Engineer: The target is a bacterial histidine kinase/HSP90-like ATPase domain-containing protein.

Target sequence: MSFDVQEYYSKLDGGDVILAYKGSITTDLINNVLEEVEAKLEGVDEEAKIRKKIYNVLVEALQNLYHHVEELPEELKSKDNFESKFGVLVVAKVADSYKITTGNFITSEKIKFLKDKIDKINSLSKDELKDMYKFILNHQKLSAKGGGGLGLVDIARKTGNKLEYTFQHYADDYYFFSLDVFITEES

Starting minibinder: MSIEERLREKLKELIASLTPEEREDLAGVFIEEALRLVGEGTNQEAAAEVLYGAFMMAPPEKAREYLSVALEAMREAGFPEKDQKLFESILKRV

This is the structural model for those sequences.
């Protein structure tokens, strides 16, 4: 039995959800999501500081999702009726925190690379994350050439929390990669 | 052997250890640019790109070796002590 993406999404959509989306990840979708989340956060009785933090982390998470979403082969898309460039995004309140979840398909040969990158970022202390971020920015060529590398470092720096992730086998060479980012008031 | 020659040697070894996809992705772009910059004598940027590549892209078993050479280059090029200490700390974990 392969991983059921629809069941997984339904579980995420079942909590205290600010916004949940599954489908094609496009630039228009990103802009619409950011506007909707900003509007919904104004309706939540939270301080402007935490609302801004959620928004800023969401921007980075969406850019990361957009750059990494892949096309499934046509036969796999047909199997479970997935849209082109399919991804998952959920913004939810969990206890006294906020959680942003993104999900996208990834081929098996990219798993070790992505896992090693996230584990290395998670090995850094808060001070080391800040110093690494400044180092990357000071060497403009690294930031200008990095397709998404700076994004994960920046997410970890902004939240002060470890990046939580899973890889679940879907079919053939394809896995479903899930990233959870927790946002707390203190960071 | 000069630090520049050692950097070039380690960059070639790193490139040889990457899959075609890894080479065309983030790591390949940084490593190719670092090789060009080392050839032009711009050691600070080459060292920065090798350090970033070694930290983010190299297999864990090779990261220590590559970071050691890059850190030596960083010291010789006069990088800020804070940057050196950051990567010294990372090297202890690899």
């Amino acid at each position: 039995m392969s991983f059921d993406v629809q069941e997984y999404y339904s579980k995420l959509d079942g909590g205290d959800v600010i916004l949940a989306y599954k489908g094609s990840i496009t630039t228009d979708l990103i802009n619409n999501v950011l506007e909707e989340v900003e509007a919904k956060l104004e309706g939540v009785d939270e301080e402007a500081k935490i609302r801004k933090k959620i928004y800023n982390v969401l921007v980075e998470a969406l850019q990361n999702l957009y750059h990494h979403v892949e096309e499934l082969p046509e036969e796999l898309k047909s199997k479970d009726n997935f849209e082109s460039k399919f991804g998952v995004l959920v913004v939810a309140k969990v206890a006294d925190s906020y959680k942003i979840t993104t999900g996208n398909f990834i081929t098996s040969e990219k798993i070790k690379f992505l896992k090693d990158k996230i584990d290395k970022i998670n090995s850094l202390s808060k001070d080391e994350l800040k110093d690494m971020y400044k180092f990357i920015l000071n060497h403009q060529k690294l930031s200008a050439k990095g397709g998404g590398g700076l994004g994960l470092v920046d997410i970890a720096r902004k939240t002060g929390n470890k990046l939580e992730y899973t890889f679940q086998h879907y079919a053939d060479d394809y896995y479903f990669f899930s990233l959870d980012v927790f946002i707390t008031e203190e960071s | 052997m000069s630090i520049e020659e050692r950097l070039r040697e380690k960059l070639k070894e790193l490139i040889a250890s990457l899959t075609p996809e890894e080479r065309e992705d983030l790591a390949g772009v940084f490593i190719e640019e670092a090789l060009r910059l080392v050839g032009e004598g711009t050691n600070q940027e080459a060292a920065a790109e090798v350090l970033y590549g070694a930290f983010m892209m190299a297999p864990p078993e090779k990261a220590r070796e590559y970071l050691s050479v890059a850190l030596e280059a960083m010291r010789e090029a006069g990088f800020p002590e804070k940057d050196q200490k950051l990567f010294e700390s990372i090297l202890k974990r690899v």

Analyst: All structures and outcomes here come from comparing computed predictions, not from measurements.

Engineer: What does E49→M/L86→A do to the starting binder?

Analyst: It is predicted to bind more weakly. Binder L86, in helix 6, rests against target E128, D131 and M132, while E49, in helix 4, only grazes target K141 and L142. Alanine may leave a gap, but the variant has no reliable pose to show it.

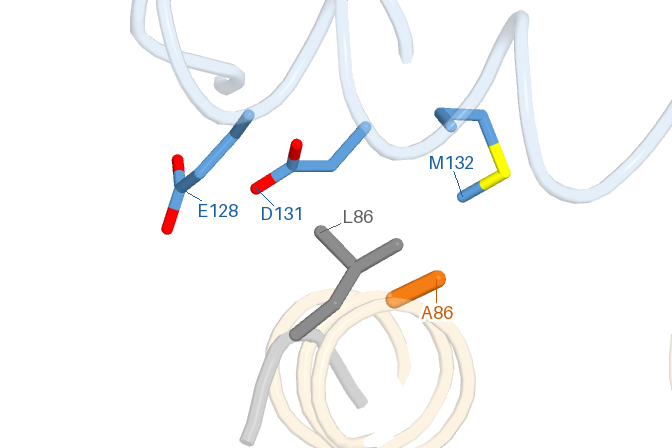
L86→A overlaid on the earlier pose, with the old side chain gray, the new one orange and target E128, D131 and M132 blue. These views use one predicted model apiece and draw its polar contacts as dashes; the text goes by what most predictions agree on, which may be fewer bonds.

Engineer: How about P60→R/F79→E?

Analyst: The calculation disfavors it. Binder P60, in helix 5, touches target D116, and the loop residue F79 lies against target F135 and H139. The new contacts are uncertain, though a charged glutamate probably suits that aromatic patch poorly.

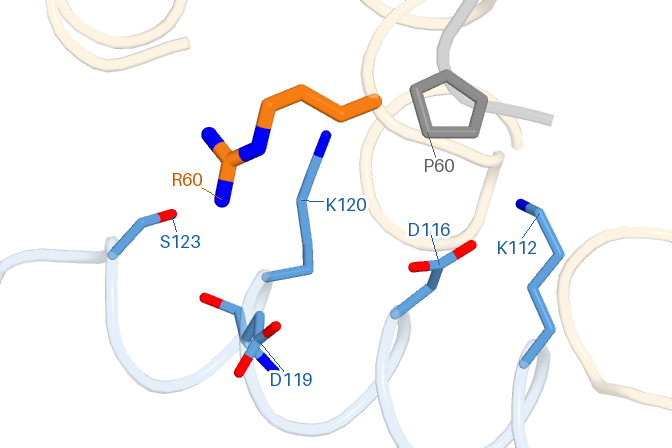
P60→R near target D116, D119 and K120.

Engineer: And E21→I/M56→F?

Analyst: This is predicted to bind more tightly and becomes the running best. In binder helix 2, position 21 trades a salt bridge with target K110 for packing against E109 and K110. In helix 4, F56 keeps methionine's contacts with target K117 and I121 and also reaches V153, suggesting the ring fills the space better. Binder D25 gains packing on target F113 and a salt bridge with K117. Either substitution could be responsible.

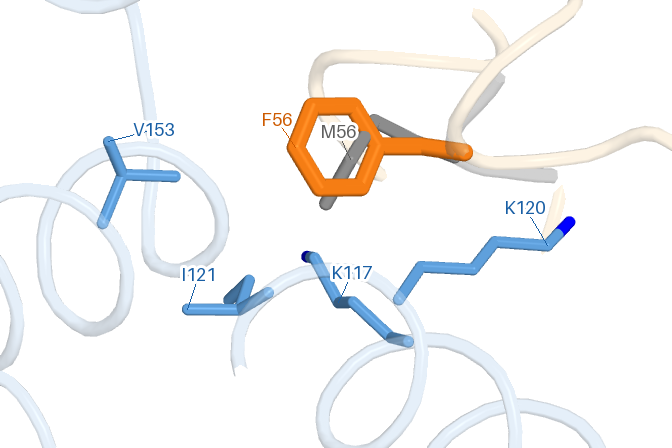
M56→F among target K117, K120, I121 and V153.

Engineer: From there, what does F79→L/F87→N do?

Analyst: The modelled interaction gets much weaker. Both binder rings contact target F135, and F87, in helix 6, also meets M132. No dependable pose emerges, but losing aromatic cover and placing a polar amide by hydrophobic residues are plausible costs.

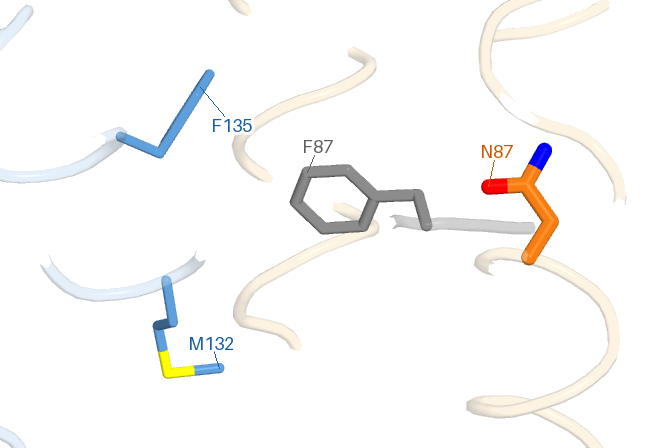
F87→N beside target M132 and F135.

Engineer: What about Y52→F/M57→L in helix 4?

Analyst: It is predicted to be neutral, so the running best stays. Binder position 52 still touches target I136 and adds L142, while 57 still touches target F113. A salt bridge forms between binder E33 and target K141 as the one between binder D25 and target K117 disappears, so the changes may offset each other.

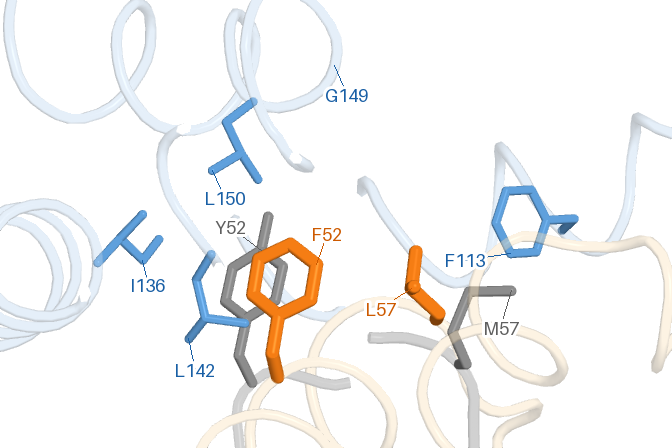
Y52→F/M57→L with target F113, I136 and L142.

Engineer: And F56→M/M57→L?

Analyst: That is expected to be a far weaker binder, and its placement is unresolved. It removes the ring lying against target K117, I121 and V153. Since M57→L also appears in the neutral pair, position 56 is the likelier cause, though it is not isolated.

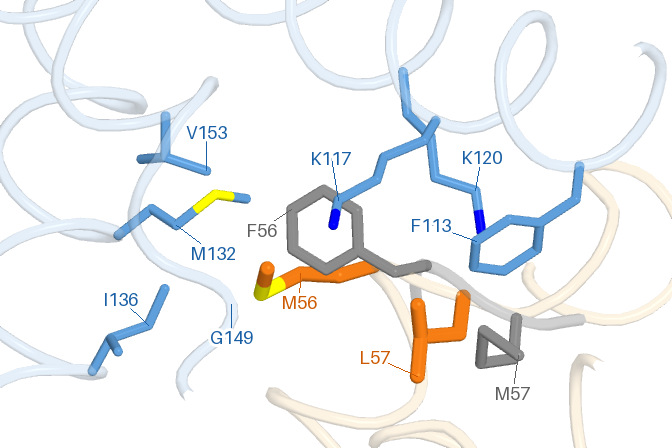
F56→M/M57→L near target F113, K117 and V153.

Engineer: How does E45→Y/L86→G fare?

Analyst: It is strongly disfavored by the calculation. Binder E45, in helix 4, just brushes target L142, whereas L86 sits on target E128 and D131. Glycine could remove that packing and loosen helix 6, but there is no trustworthy pose to check.

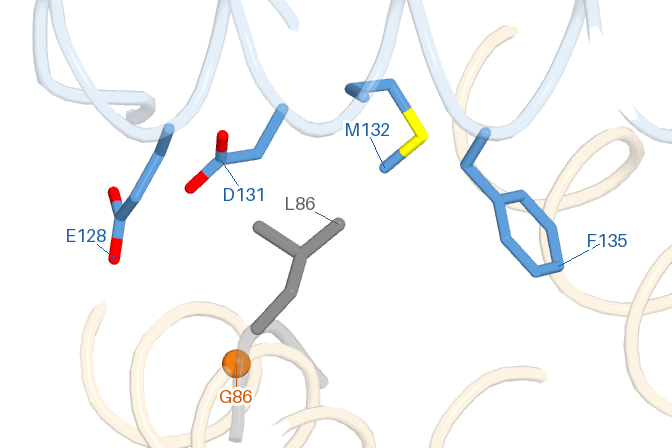
L86→G overlaid on the earlier pose, by target E128, D131 and M132.

Engineer: What happens with F55→L/L86→K?

Analyst: Binding is predicted to weaken. Binder F55, in helix 4, nestles against target K120, L124 and M132, and leucine may cover them less well. Lysine at binder 86 might seem suited to target E128 and D131, but the prediction is too uncertain to support a salt bridge.

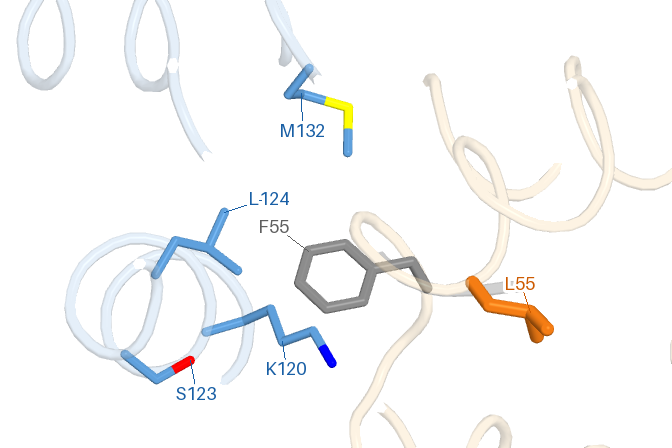
F55→L among target K120, S123, L124 and M132.

Engineer: And I21→E/L26→I in helix 2?

Analyst: The pair is predicted to be deleterious. Beforehand, binder I21 contacts target E109 and K110, and L26 contacts target G146. The variant cannot be placed with confidence, so lost nonpolar packing at 21 and an awkward branch at 26 are only possibilities.

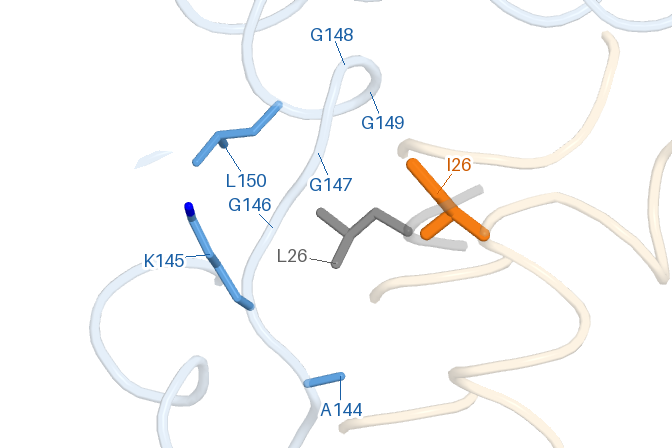
L26→I overlaid on the earlier pose, along target A144 to L150.

Engineer: What does F30→M/D83→S give?

Analyst: A much weaker modelled interaction, with no settled pose. Binder F30, in helix 2, has no consistent target contact at this stage, and D83, in helix 6, leans on target F135. These contacts do not explain so large a loss.

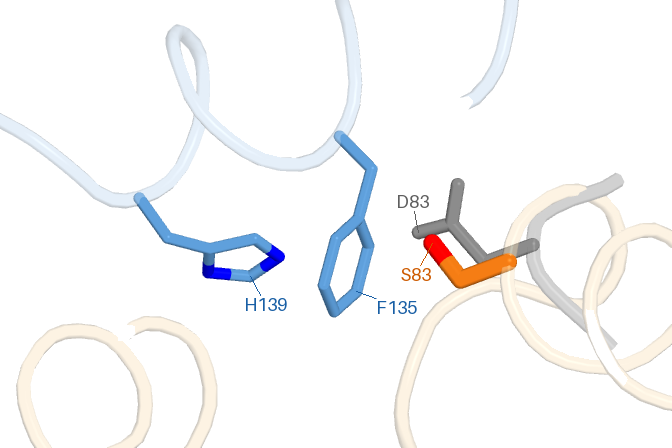
D83→S beside target F135 and H139.

Engineer: How about D25→M/A58→Y?

Analyst: It is predicted to bind far more weakly. Methionine cannot keep binder D25's salt bridge to target K117. Binder A58, in a loop, hydrogen-bonds through its backbone to target K120, and tyrosine might crowd that spot, although the new geometry is unclear.

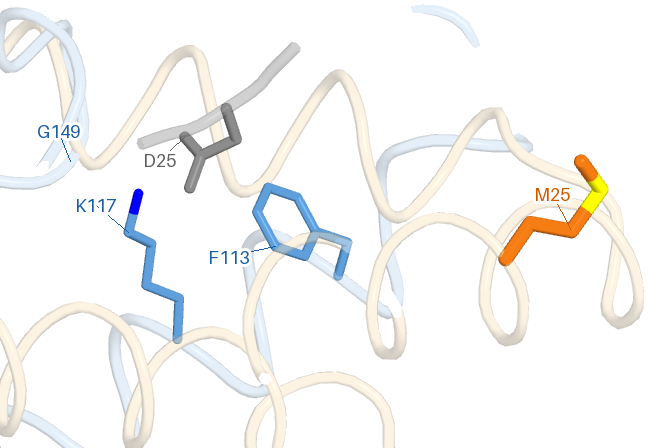
D25→M overlaid on the earlier pose, near target F113, K117 and G149.

Engineer: And D25→I/D83→M?

Analyst: The calculation heavily disfavors this and finds no convincing arrangement. Binder D25 contacts target F113 and K117, and D83 contacts target F135. Both nonpolar replacements at 25 accompany large losses, which suggests its charge matters, but each comes with another substitution.

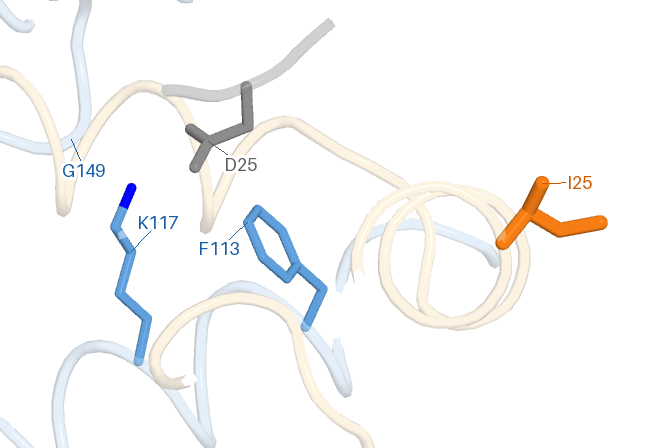
D25→I overlaid on the earlier pose, with target F113, K117 and G149.

Engineer: What about I21→E/V29→I?

Analyst: A far weaker binder is expected, again without a reliable pose. The isoleucine against target E109 and K110 is gone, as in the earlier I21→E trial. Binder V29, in helix 2, has no persistent contact in the running best, so the contacts leave the larger drop unexplained.

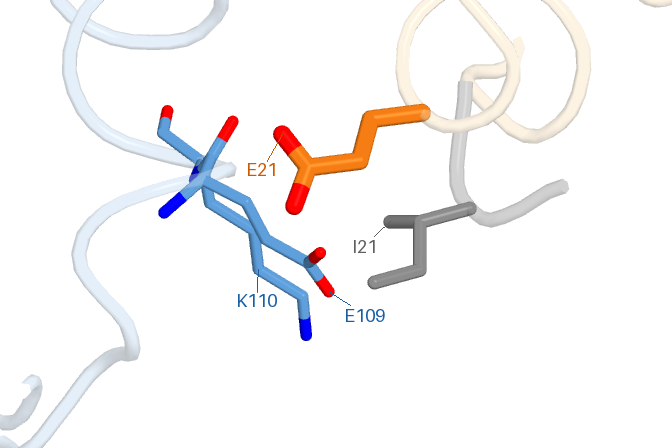
I21→E overlaid on the earlier pose, beside target E109 and K110.

Engineer: How does F79→W/R93→L do?

Analyst: It is predicted to be strongly deleterious. Binder R93, in helix 6, forms a salt bridge with target E128 that leucine cannot make. Tryptophan may also be too bulky against target F135 and H139, though its position is undetermined.

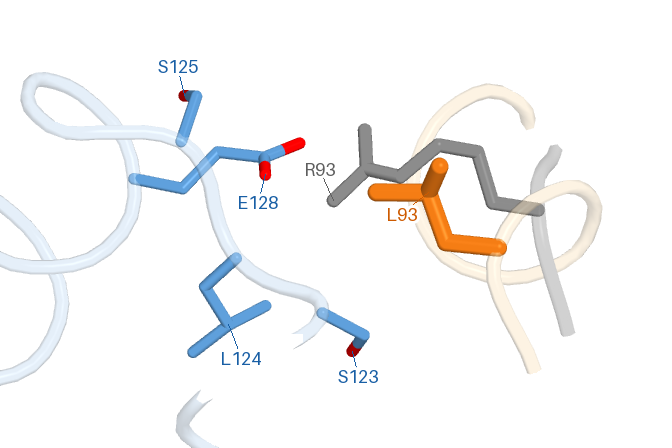
R93→L near target S123, L124, S125 and E128.

Engineer: And I31→G/E49→Q?

Analyst: The modelled interaction gets much stronger, making this the running best. The substituted residues touch little: the loop position 31 goes from no stable contact to skimming target K141, and 49 loses its packing on target L142. However, the pose shifts. Binder I21 reaches target F113, and V29 gains a backbone hydrogen bond with target K141 and packing on G149, while binder L26, F56 and M57 lose target G146, V153 and F113, respectively. Glycine's flexibility or the removed charge may let the binder reseat.

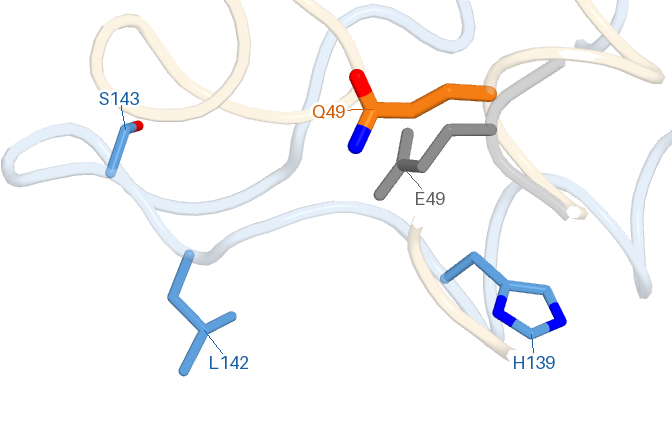
E49→Q near target H139, L142 and S143.

Engineer: On that design, what does F55→Y/L86→F do?

Analyst: It is favored by the calculation and becomes the running best. Binder Y55 retains the packing on target K120, L124 and M132 and adds hydrogen bonds with K120 and S123. Binder F86 meets target E128, D131 and M132, as leucine does. Elsewhere, binder V29 moves its backbone hydrogen bond from target K141 to Q140 and gains L150. Binder F30 gains target I136, while both F30 and A48 lose target H139. Tyrosine plausibly suits a hydrophobic patch with a polar rim, but F86 may contribute too.

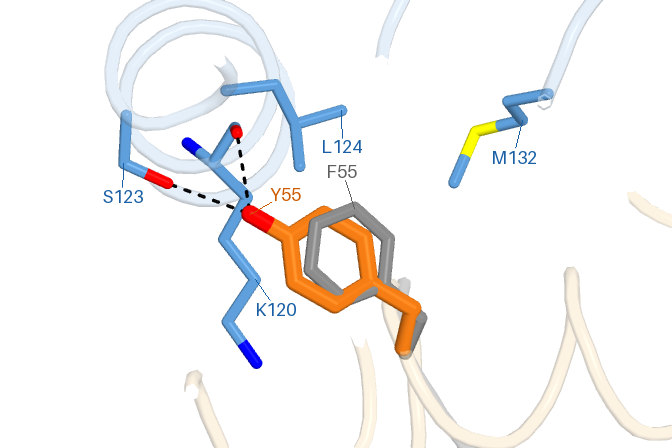
F55→Y with target K120, S123, L124 and M132.

Engineer: What about V29→G/F56→V?

Analyst: Much weaker binding is predicted, with no clear pose. Binder V29 lies on target G149 and L150, and F56 sits among target K117, K120, I121, M132 and V153. Shrinking both probably leaves those sites underfilled.

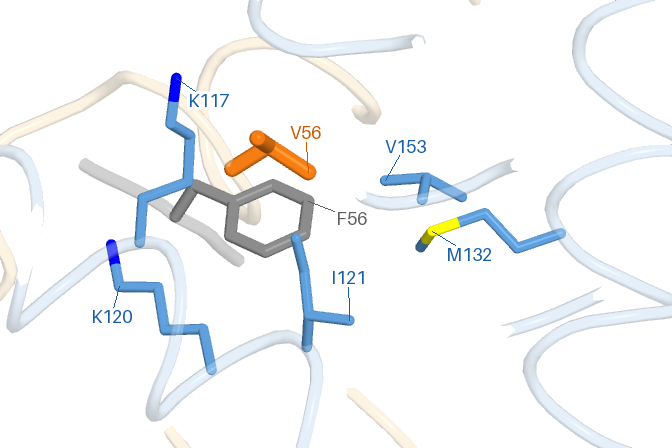
F56→V among target K117, K120, I121, M132 and V153.

Engineer: And G31→S/A48→F?

Analyst: This is strongly disfavored by the calculation. Binder position 31 loses a faint contact with target A144, and 48, in helix 4, loses target F135. The pose shifts, separating binder V29 from target Q140 and L150, and F30 from target I136. Phenylalanine may not fit where alanine does, or serine may restrict the loop.

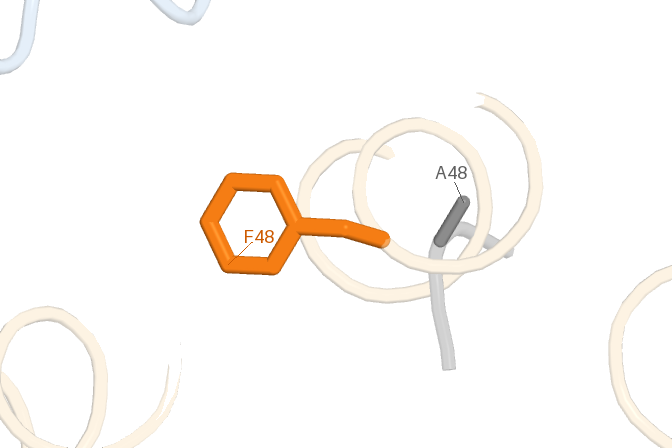
A48→F with the old binder overlaid on the new pose and no target residue close enough to draw.

Engineer: Which design is best overall?

Analyst: The one carrying E21→I/I31→G/E49→Q/F55→Y/M56→F/L86→F. It is predicted to bind far more tightly than the start, with a confidently modelled interface.

Final sequence: MSIEERLREKLKELIASLTPIEREDLAGVFGEEALRLVGEGTNQEAAAQVLYGAYFMAPPEKAREYLSVALEAMREAGFPEKDQKFFESILKRV

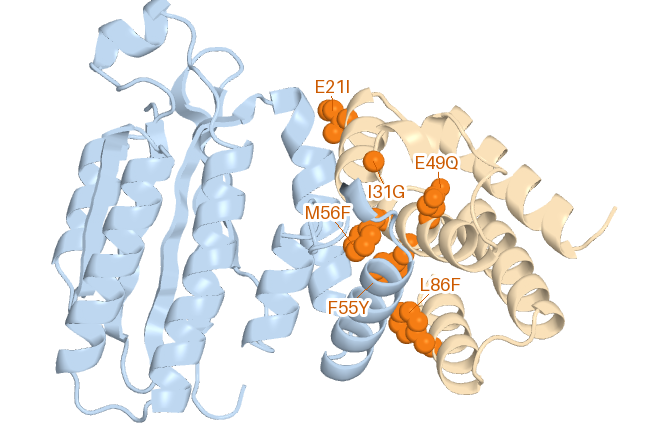
The final complex, with the target pale blue, the binder pale orange and side chains that differ from the start as orange spheres.

Engineer: What does this target want from a binder?

Analyst: The predictions favor aromatic binder residues at the center: tyrosine at 55 by target K120, S123 and L124, and phenylalanine at 56 by target I121, M132 and V153. They favor a large hydrophobic residue at 86, with binder F79, F87 and a small A48 around target F135. In helix 2, binder I21 packs toward target F113 and V29 against target G149 and L150, with G31 and Q49 together accompanying the preferred pose. Charge is supplied by binder D25 for target K117 and binder R93 for target E128.

The predictions argue against shrinking 29, 55, 56 or 86, putting polar residues at 79 or 87, enlarging 48, or removing those salt bridges. Because every trial pairs two substitutions, each single-position preference remains an inference.